Interviewer: What surface does this minibinder cover on its target, 2-dehydropantoate 2-reductase? These are the sequences.

Target: MSTPTTERTDDMRIAILGAGSIAYGMAAFLANAGHHPCLWSPSGRSAKPLSEGEPLVATGALDFVGPVEVAATCETAVADADAVIIAMPANGHRAAIDAALPHLRSGLPVIISSHSSFGALYLSKRLSERQLRLPIIAWGTTLLTARRQTDGRSVVVNTIRQKVDFATLPKSAAAEGRSLCTELFGDRFVERDGLLAIALSNLNPQNHLGIALLNLTRMEKAESWGQGEHVTPAVGQLIEALDAERLSIAESFGLEVKTVREHFSLSFHVPLASVSEMNQQMHREGRGGMGPSSIQSRYIFEDVPFGLLPTVLLGRIVNRPAILHEAGVRIFTASVAHNLEADNDLLPELSLDHLGPSELRELCESGF

Starting binder: VDFAALFLDLLFEGDFTMDEERRRVEEIIKEAKESGDKKEIKKLIKAMKEYKNSFKVSDEFEEYIKDLEDFIS

A model of the two together, with the target as the first chain:
């Protein structure tokens, strides 16, 4: 509940479950702020240089050089932690939750970075089975973007987000969630109206669907291509049509969420316009980014199963079907000859499809 | 060597393309077979079966599981 005052004598110890780009970036951010991050992953091999005493080196949007603790076991990472952060793509969220669960205790906050597919509800369900209660803080995005280097001790931090949307489960713990996030990462967190607002504020899956669907051959042929450049008027229109489905679902729950145009304009500091026009401006300014150079992209293998399916599910629950989202799932499943729906290991554990809208909203506010 | 943990690391990193993940799985299998450690290979097979739906599953992935099962049978 209480956080240390600005005059406290000790900093926070933070267990970071993960060993990839986001985990390294988060560790660098926390260490640079005077906190004590502790990384853990199952084998520890990915972070071996750090565990052997080499310093973590962060460059780019963050300048940091210093030691970062690596725990040999999840138990050790969590035992003395003041908070736990799950820091990897959605594909790993269940594995990280399951590994941490035996070592969690009531009151120990858990942050899920870039929450997807109701991972917070999965954790809540597992906690209730163990008669544990703790604040679960779901972030709508990551705090930062980064690229871990192959040397195992370096990370390039590309951006640090000015605003991060969050919600706390149970909703009654929101003040605690805000206080923790602010203490660790500064005054950049925007509380949303519960877990459903977080779920319906995740724009990357729909945006990546539009981009990947209409540029699939570039990805497959391993072309080097500008992402912003190839958000042409037709691509932008598809993204906005997908956005209309998300907005309709949010409206049915009475939730206020930003349009894709508003979110893009605010996030990238470009004048409000169509999605295509804003991307073309970013391209002309040299900041349109690069598209994937492989069909083996997280745009398909993370975003389809973990990002599109939650919106499809919500559309069915409120009887406002996300038909274009569903088409995207089907088209990519056919194109990669793989049942992408089956890759989601979170939603099947929750049986949310049996709930009405009011029951789902209550669950997303109170937890299991 | 805890080969199941090496496999699960792929989920905790999340930085790899599916082609790179496939190469990492092949390297783990090769190391596991070279070790001859049937106990650890059984744990690896269990982890692969439990989490195969969290990776792009191809005919090769199913073949990897069968290969390891045959190796220790």

Designer: The binder's first helix lies against the target's loops at G18 to G20 and S41 to S46, near W40, M88 and A95. Other parts of the binder reach the target's Q296, R298, F301 and H338. The structures and effects on binding we discuss are all computed, with no measurement behind them.

Interviewer: Each mutant is compared with the parent, the best design so far. What happens with F12M+K56E?

Designer: The binder's F12, in the first helix, sits in a pocket lined by target residues including L17, W40, P42, M88, A95 and A96. Its K56, in a loop, rests against the target's Q296 and F301. Predicted affinity is far lower, and no reliable bound arrangement emerges. Flexible methionine may fill the pocket less well than a ring, but the charge reversal could also be responsible.

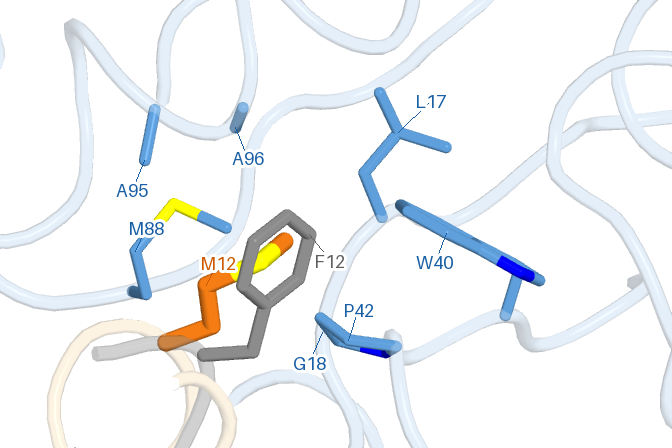
F12M is shown near the target's W40, P42 and M88, with the old side chain gray, the new one orange and target residues blue. Here and below, any dashes link polar atoms that lie close in one sampled model; some don't hold up in repeat predictions, and the text doesn't count them.

Interviewer: How about A5V+L11A?

Designer: Both are in the first helix, where A5 touches the target's P42 and S43, and L11 its N91. The mutant scores far below the parent and cannot be placed with confidence. Branched valine might crowd the target's loop, or alanine might give up useful packing.

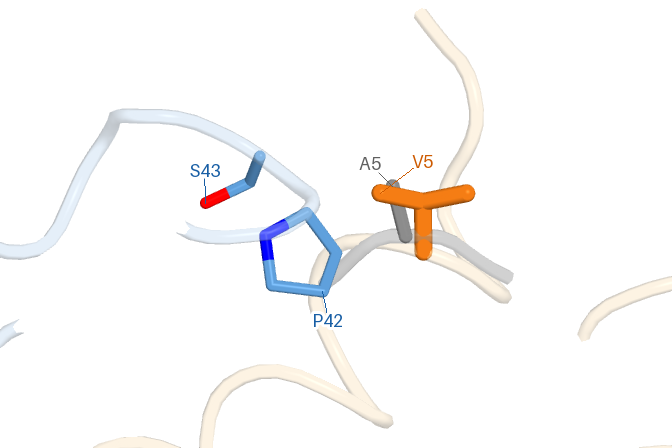
A5V is shown beside the target's P42 and S43.

Interviewer: And F12Q+G14P?

Designer: F12 fills the pocket, and G14, in the loop just after it, hydrogen-bonds through its backbone to the target's R298. The modelled interface deteriorates sharply, leaving the binder's position uncertain. Glutamine puts a polar group in largely nonpolar surroundings, and proline restricts a backbone that glycine leaves flexible. Either could be the cause.

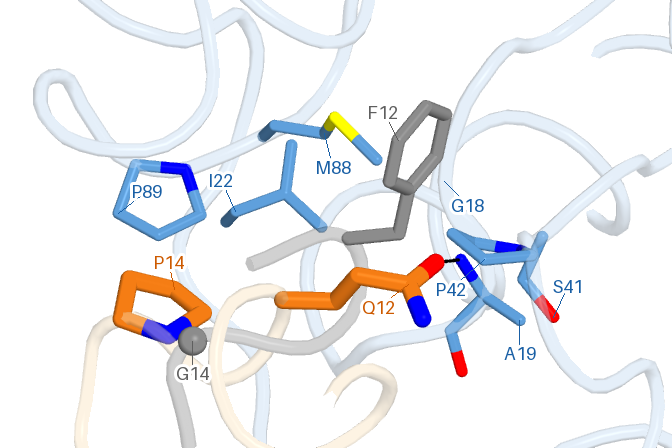
F12Q+G14P is shown near the target's G18, A19, P42 and M88.

Interviewer: What does F12Y do?

Designer: It adds a hydroxyl to that pocket ring, at a residue whose backbone bonds to the target's A19. The modelled interaction gets much stronger, and this becomes the parent. Y12 keeps most of the packing, loses A95 and adds a backbone bond to the target's G20. Elsewhere, the binder's D9 gains a hydrogen bond to the target's S41, and its Y51 one to D98, while its E31 loses a salt bridge to R45. The hydroxyl shows no bond to the target, so the benefit may come from a shift in how the binder sits.

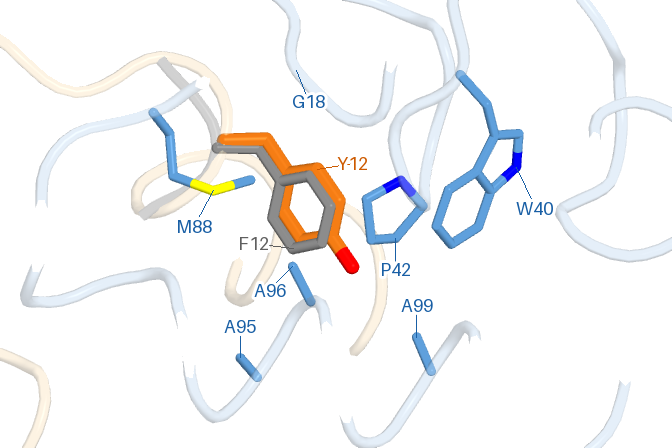
F12Y is shown among the target's W40, M88, A95 and A96.

Interviewer: What about Y51V+S54N, in the third helix?

Designer: Y51 lies against the target's A95 and D98, hydrogen-bonding to the latter. S54 bonds to the target's D345 and, through its backbone, to N91. This mutant is expected to be a much weaker binder. V51 makes no lasting contact, and N54 bonds to the N91 backbone but loses D345. Valine is probably too short to reach, though both mutations remove interactions and may share the cost.

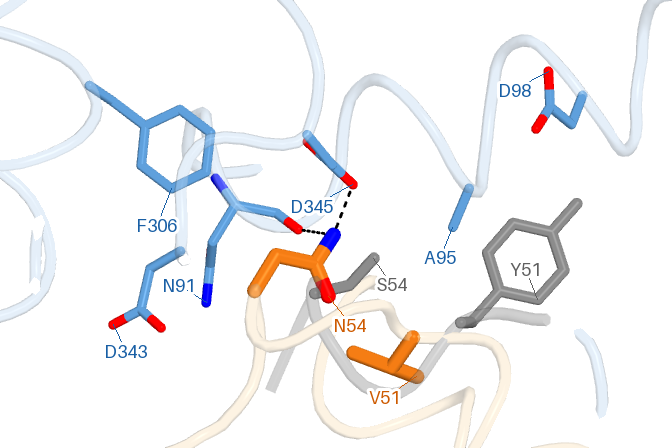
Y51V+S54N is shown with the target's N91, A95, D98 and D345.

Interviewer: How does Y12E fare?

Designer: The parent's Y12 packs among the target's W40, P42 and M88. With glutamate there, predicted affinity is far lower and there is no trustworthy pose. This single mutation shows how sensitive the position is, probably because it removes the ring and buries a charge among nonpolar groups.

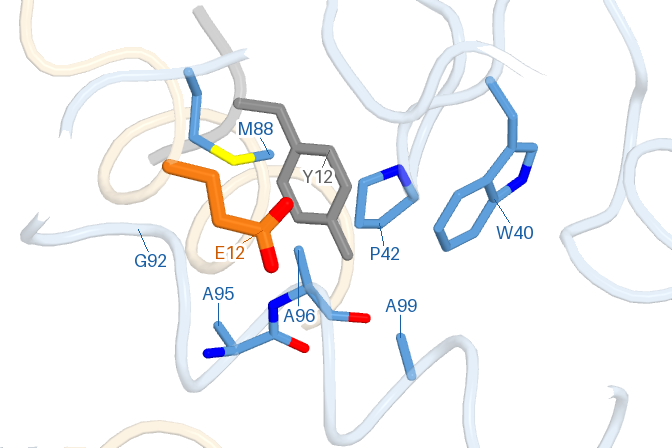
Y12E is laid onto the parent's pose, near the target's W40, P42 and M88.

Interviewer: What comes of Y51W+K56A?

Designer: Y51 has its contacts with the target's A95 and D98, while K56 now touches the target's F301 and makes a backbone bond to H338. The mutant scores about level with the parent, which stays. W51 lies against R94 and A95 without the D98 bond, and A56 only grazes F301. A large ring may be enough at 51, although opposing effects could be cancelling.

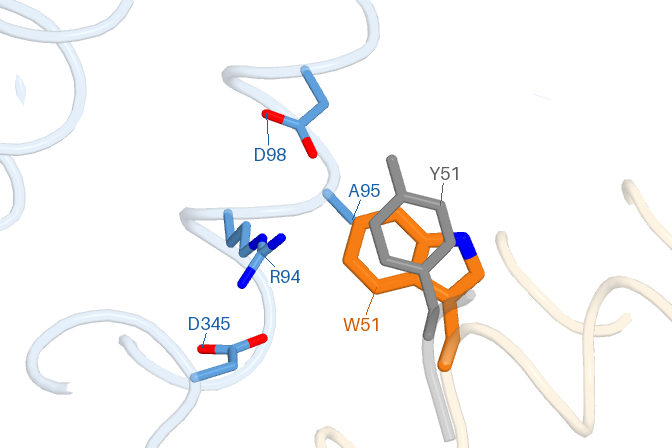
Y51W is shown beside the target's R94, A95 and D98.

Interviewer: And L8Y+D9T?

Designer: These first-helix residues face a target loop: L8 touches P42, and D9 hydrogen-bonds to S41 and S43, including the S43 backbone. The modelled interaction gets far weaker, with no dependable placement. Threonine may fail to replace the carboxylate's bonds, or tyrosine may be too bulky beside P42.

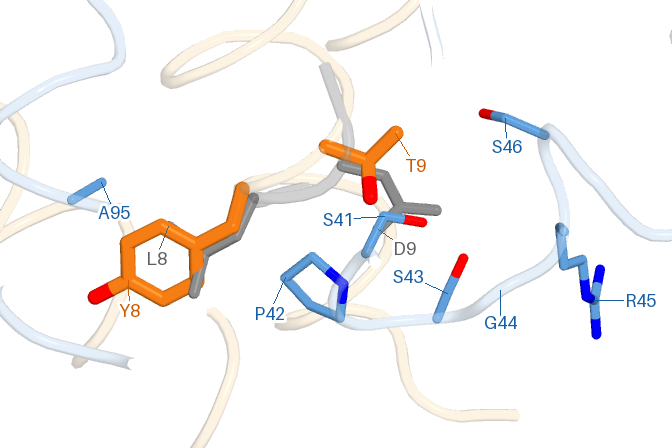
L8Y+D9T is laid onto the parent's pose, along the target's S41 to S46.

Interviewer: What happens with K56F+V57I?

Designer: In this binder loop, K56 touches the target's F301 and H338, while V57 has no persistent contact. The modelled interface improves, and both mutations are carried forward. F56 packs against the target's N91, F301 and E302, I57 still makes no lasting contact, and the binder's G14 regains its bond to R298. A ring beside F301 is a plausible explanation, but isoleucine could contribute by shaping the loop.

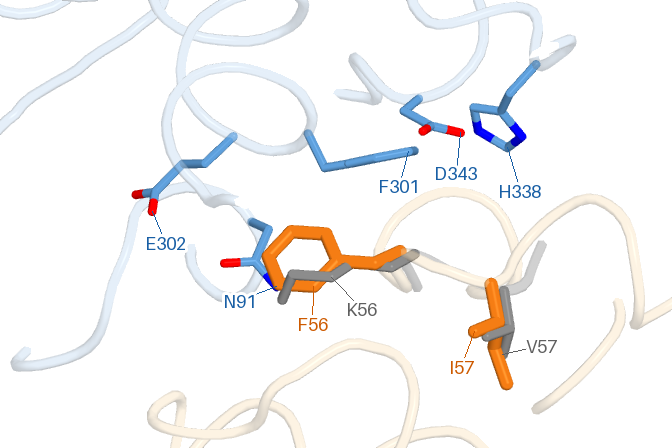
K56F+V57I is shown near the target's N91, F301, E302 and H338.

Interviewer: How about Y12F+F16H?

Designer: Y12 occupies the pocket, and F16, in the following loop, has no regular contact with the target. The mutant scores above the parent and replaces it. F12 recovers the target's A95 and loses the G20 bond, while H16 just brushes the target's R298. The binder's Y51 also picks up R94.

Interviewer: How does that square with F12Y?

Designer: The contacts don't explain it. Positions 56 and 57 now differ, and F16H comes along, so this doesn't show that phenylalanine beats tyrosine. Both rings appear to suit the pocket.

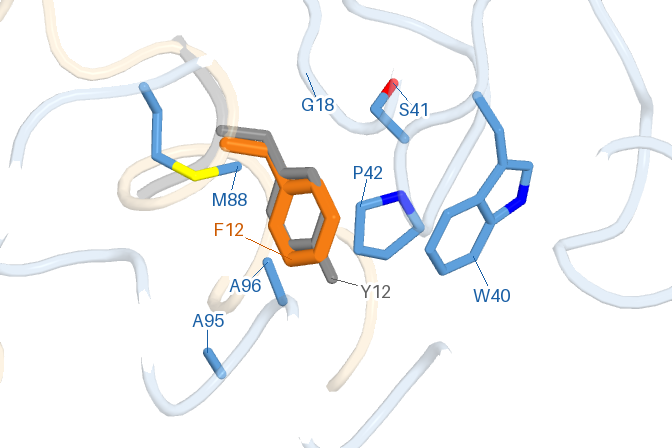
Y12F is shown among the target's W40, P42, M88 and A95.

Interviewer: What does D15L do?

Designer: The binder's loop residue D15 touches the target's G20 and hydrogen-bonds to the side chain and backbone of S21. Predicted affinity is essentially unchanged, so the parent stays. L15 packs against the target's P89 and R298 instead, which may make up for the lost bonds.

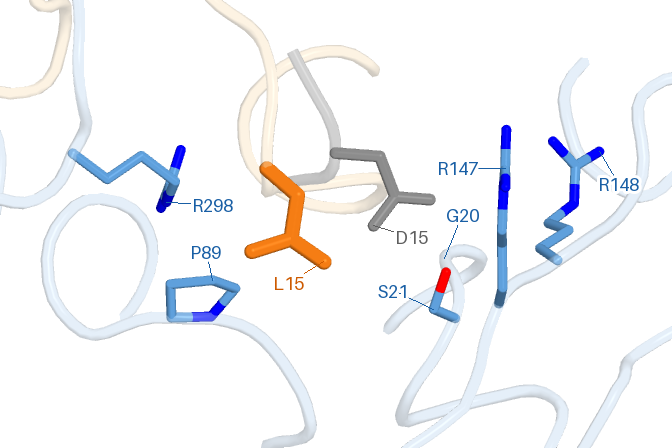
D15L is shown with the target's G20, S21, P89 and R298.

Interviewer: And S54T?

Designer: S54 bonds to the target's N91 and D345. The mutant is expected to be a weaker binder than the parent. T54 still bonds to N91 but merely touches D345, and the binder's Y51 and F56 lose packing on D98 and N91, respectively. Asparagine also loses the D345 bond, so serine's small size may be what lets it make that bond without disturbing its neighbours.

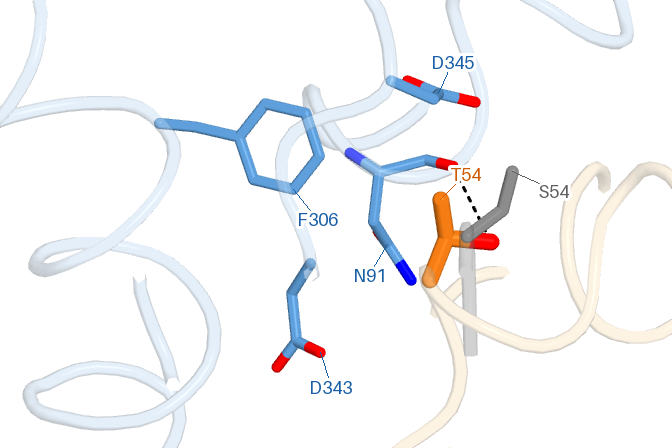
S54T is shown near the target's N91, D343 and D345.

Interviewer: What about D19E+F56M?

Designer: D19, in the second helix, hydrogen-bonds to the target's Q296, and F56 now lies against the target's N91, R298, F301 and E302. The modelled interface is about as good as before, and the parent is kept. E19 hardly reaches Q296, and M56 retains only F301. The contacts don't explain why these losses cost so little, but a ring at 56 seems not to be essential.

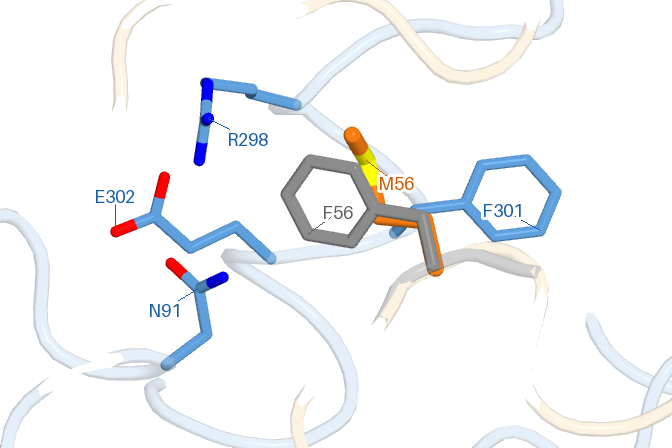
F56M is shown with the target's N91, R298, F301 and E302.

Interviewer: Which design is best overall?

Designer: The one carrying F16H+K56F+V57I, with position 12 back at phenylalanine. It scores far above the start, and its interface is predicted with confidence.

Final binder: VDFAALFLDLLFEGDHTMDEERRRVEEIIKEAKESGDKKEIKKLIKAMKEYKNSFFISDEFEEYIKDLEDFIS

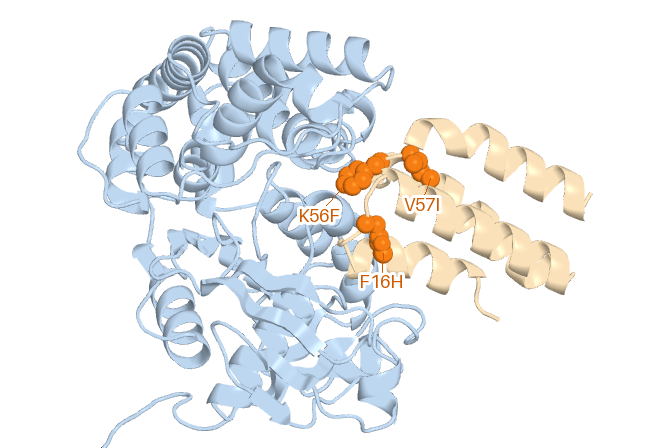
The final complex shows the target in pale blue, the binder in pale orange and the side chains that differ from the start as orange spheres.

Interviewer: So what does this target want from a binder?

Designer: The predictions favor an aromatic ring, phenylalanine or tyrosine, at binder position 12, in the pocket by the target's W40, P42 and M88. They favor serine at 54, bonding to the target's D345. With less certainty, since the mutations come in pairs, they favor a large aromatic at 51 against the target's A95 and a hydrophobic side chain at 56 against its F301. Position 15 accepts either aspartate or leucine.

They argue against glutamate at 12 and threonine at 54, and every mutant without a ring at 12 scores far below its parent. The binder's A5, L8, D9, L11 and G14 are best kept as well: the pairs that alter them all lose a well-defined pose, though the individual culprits remain unknown.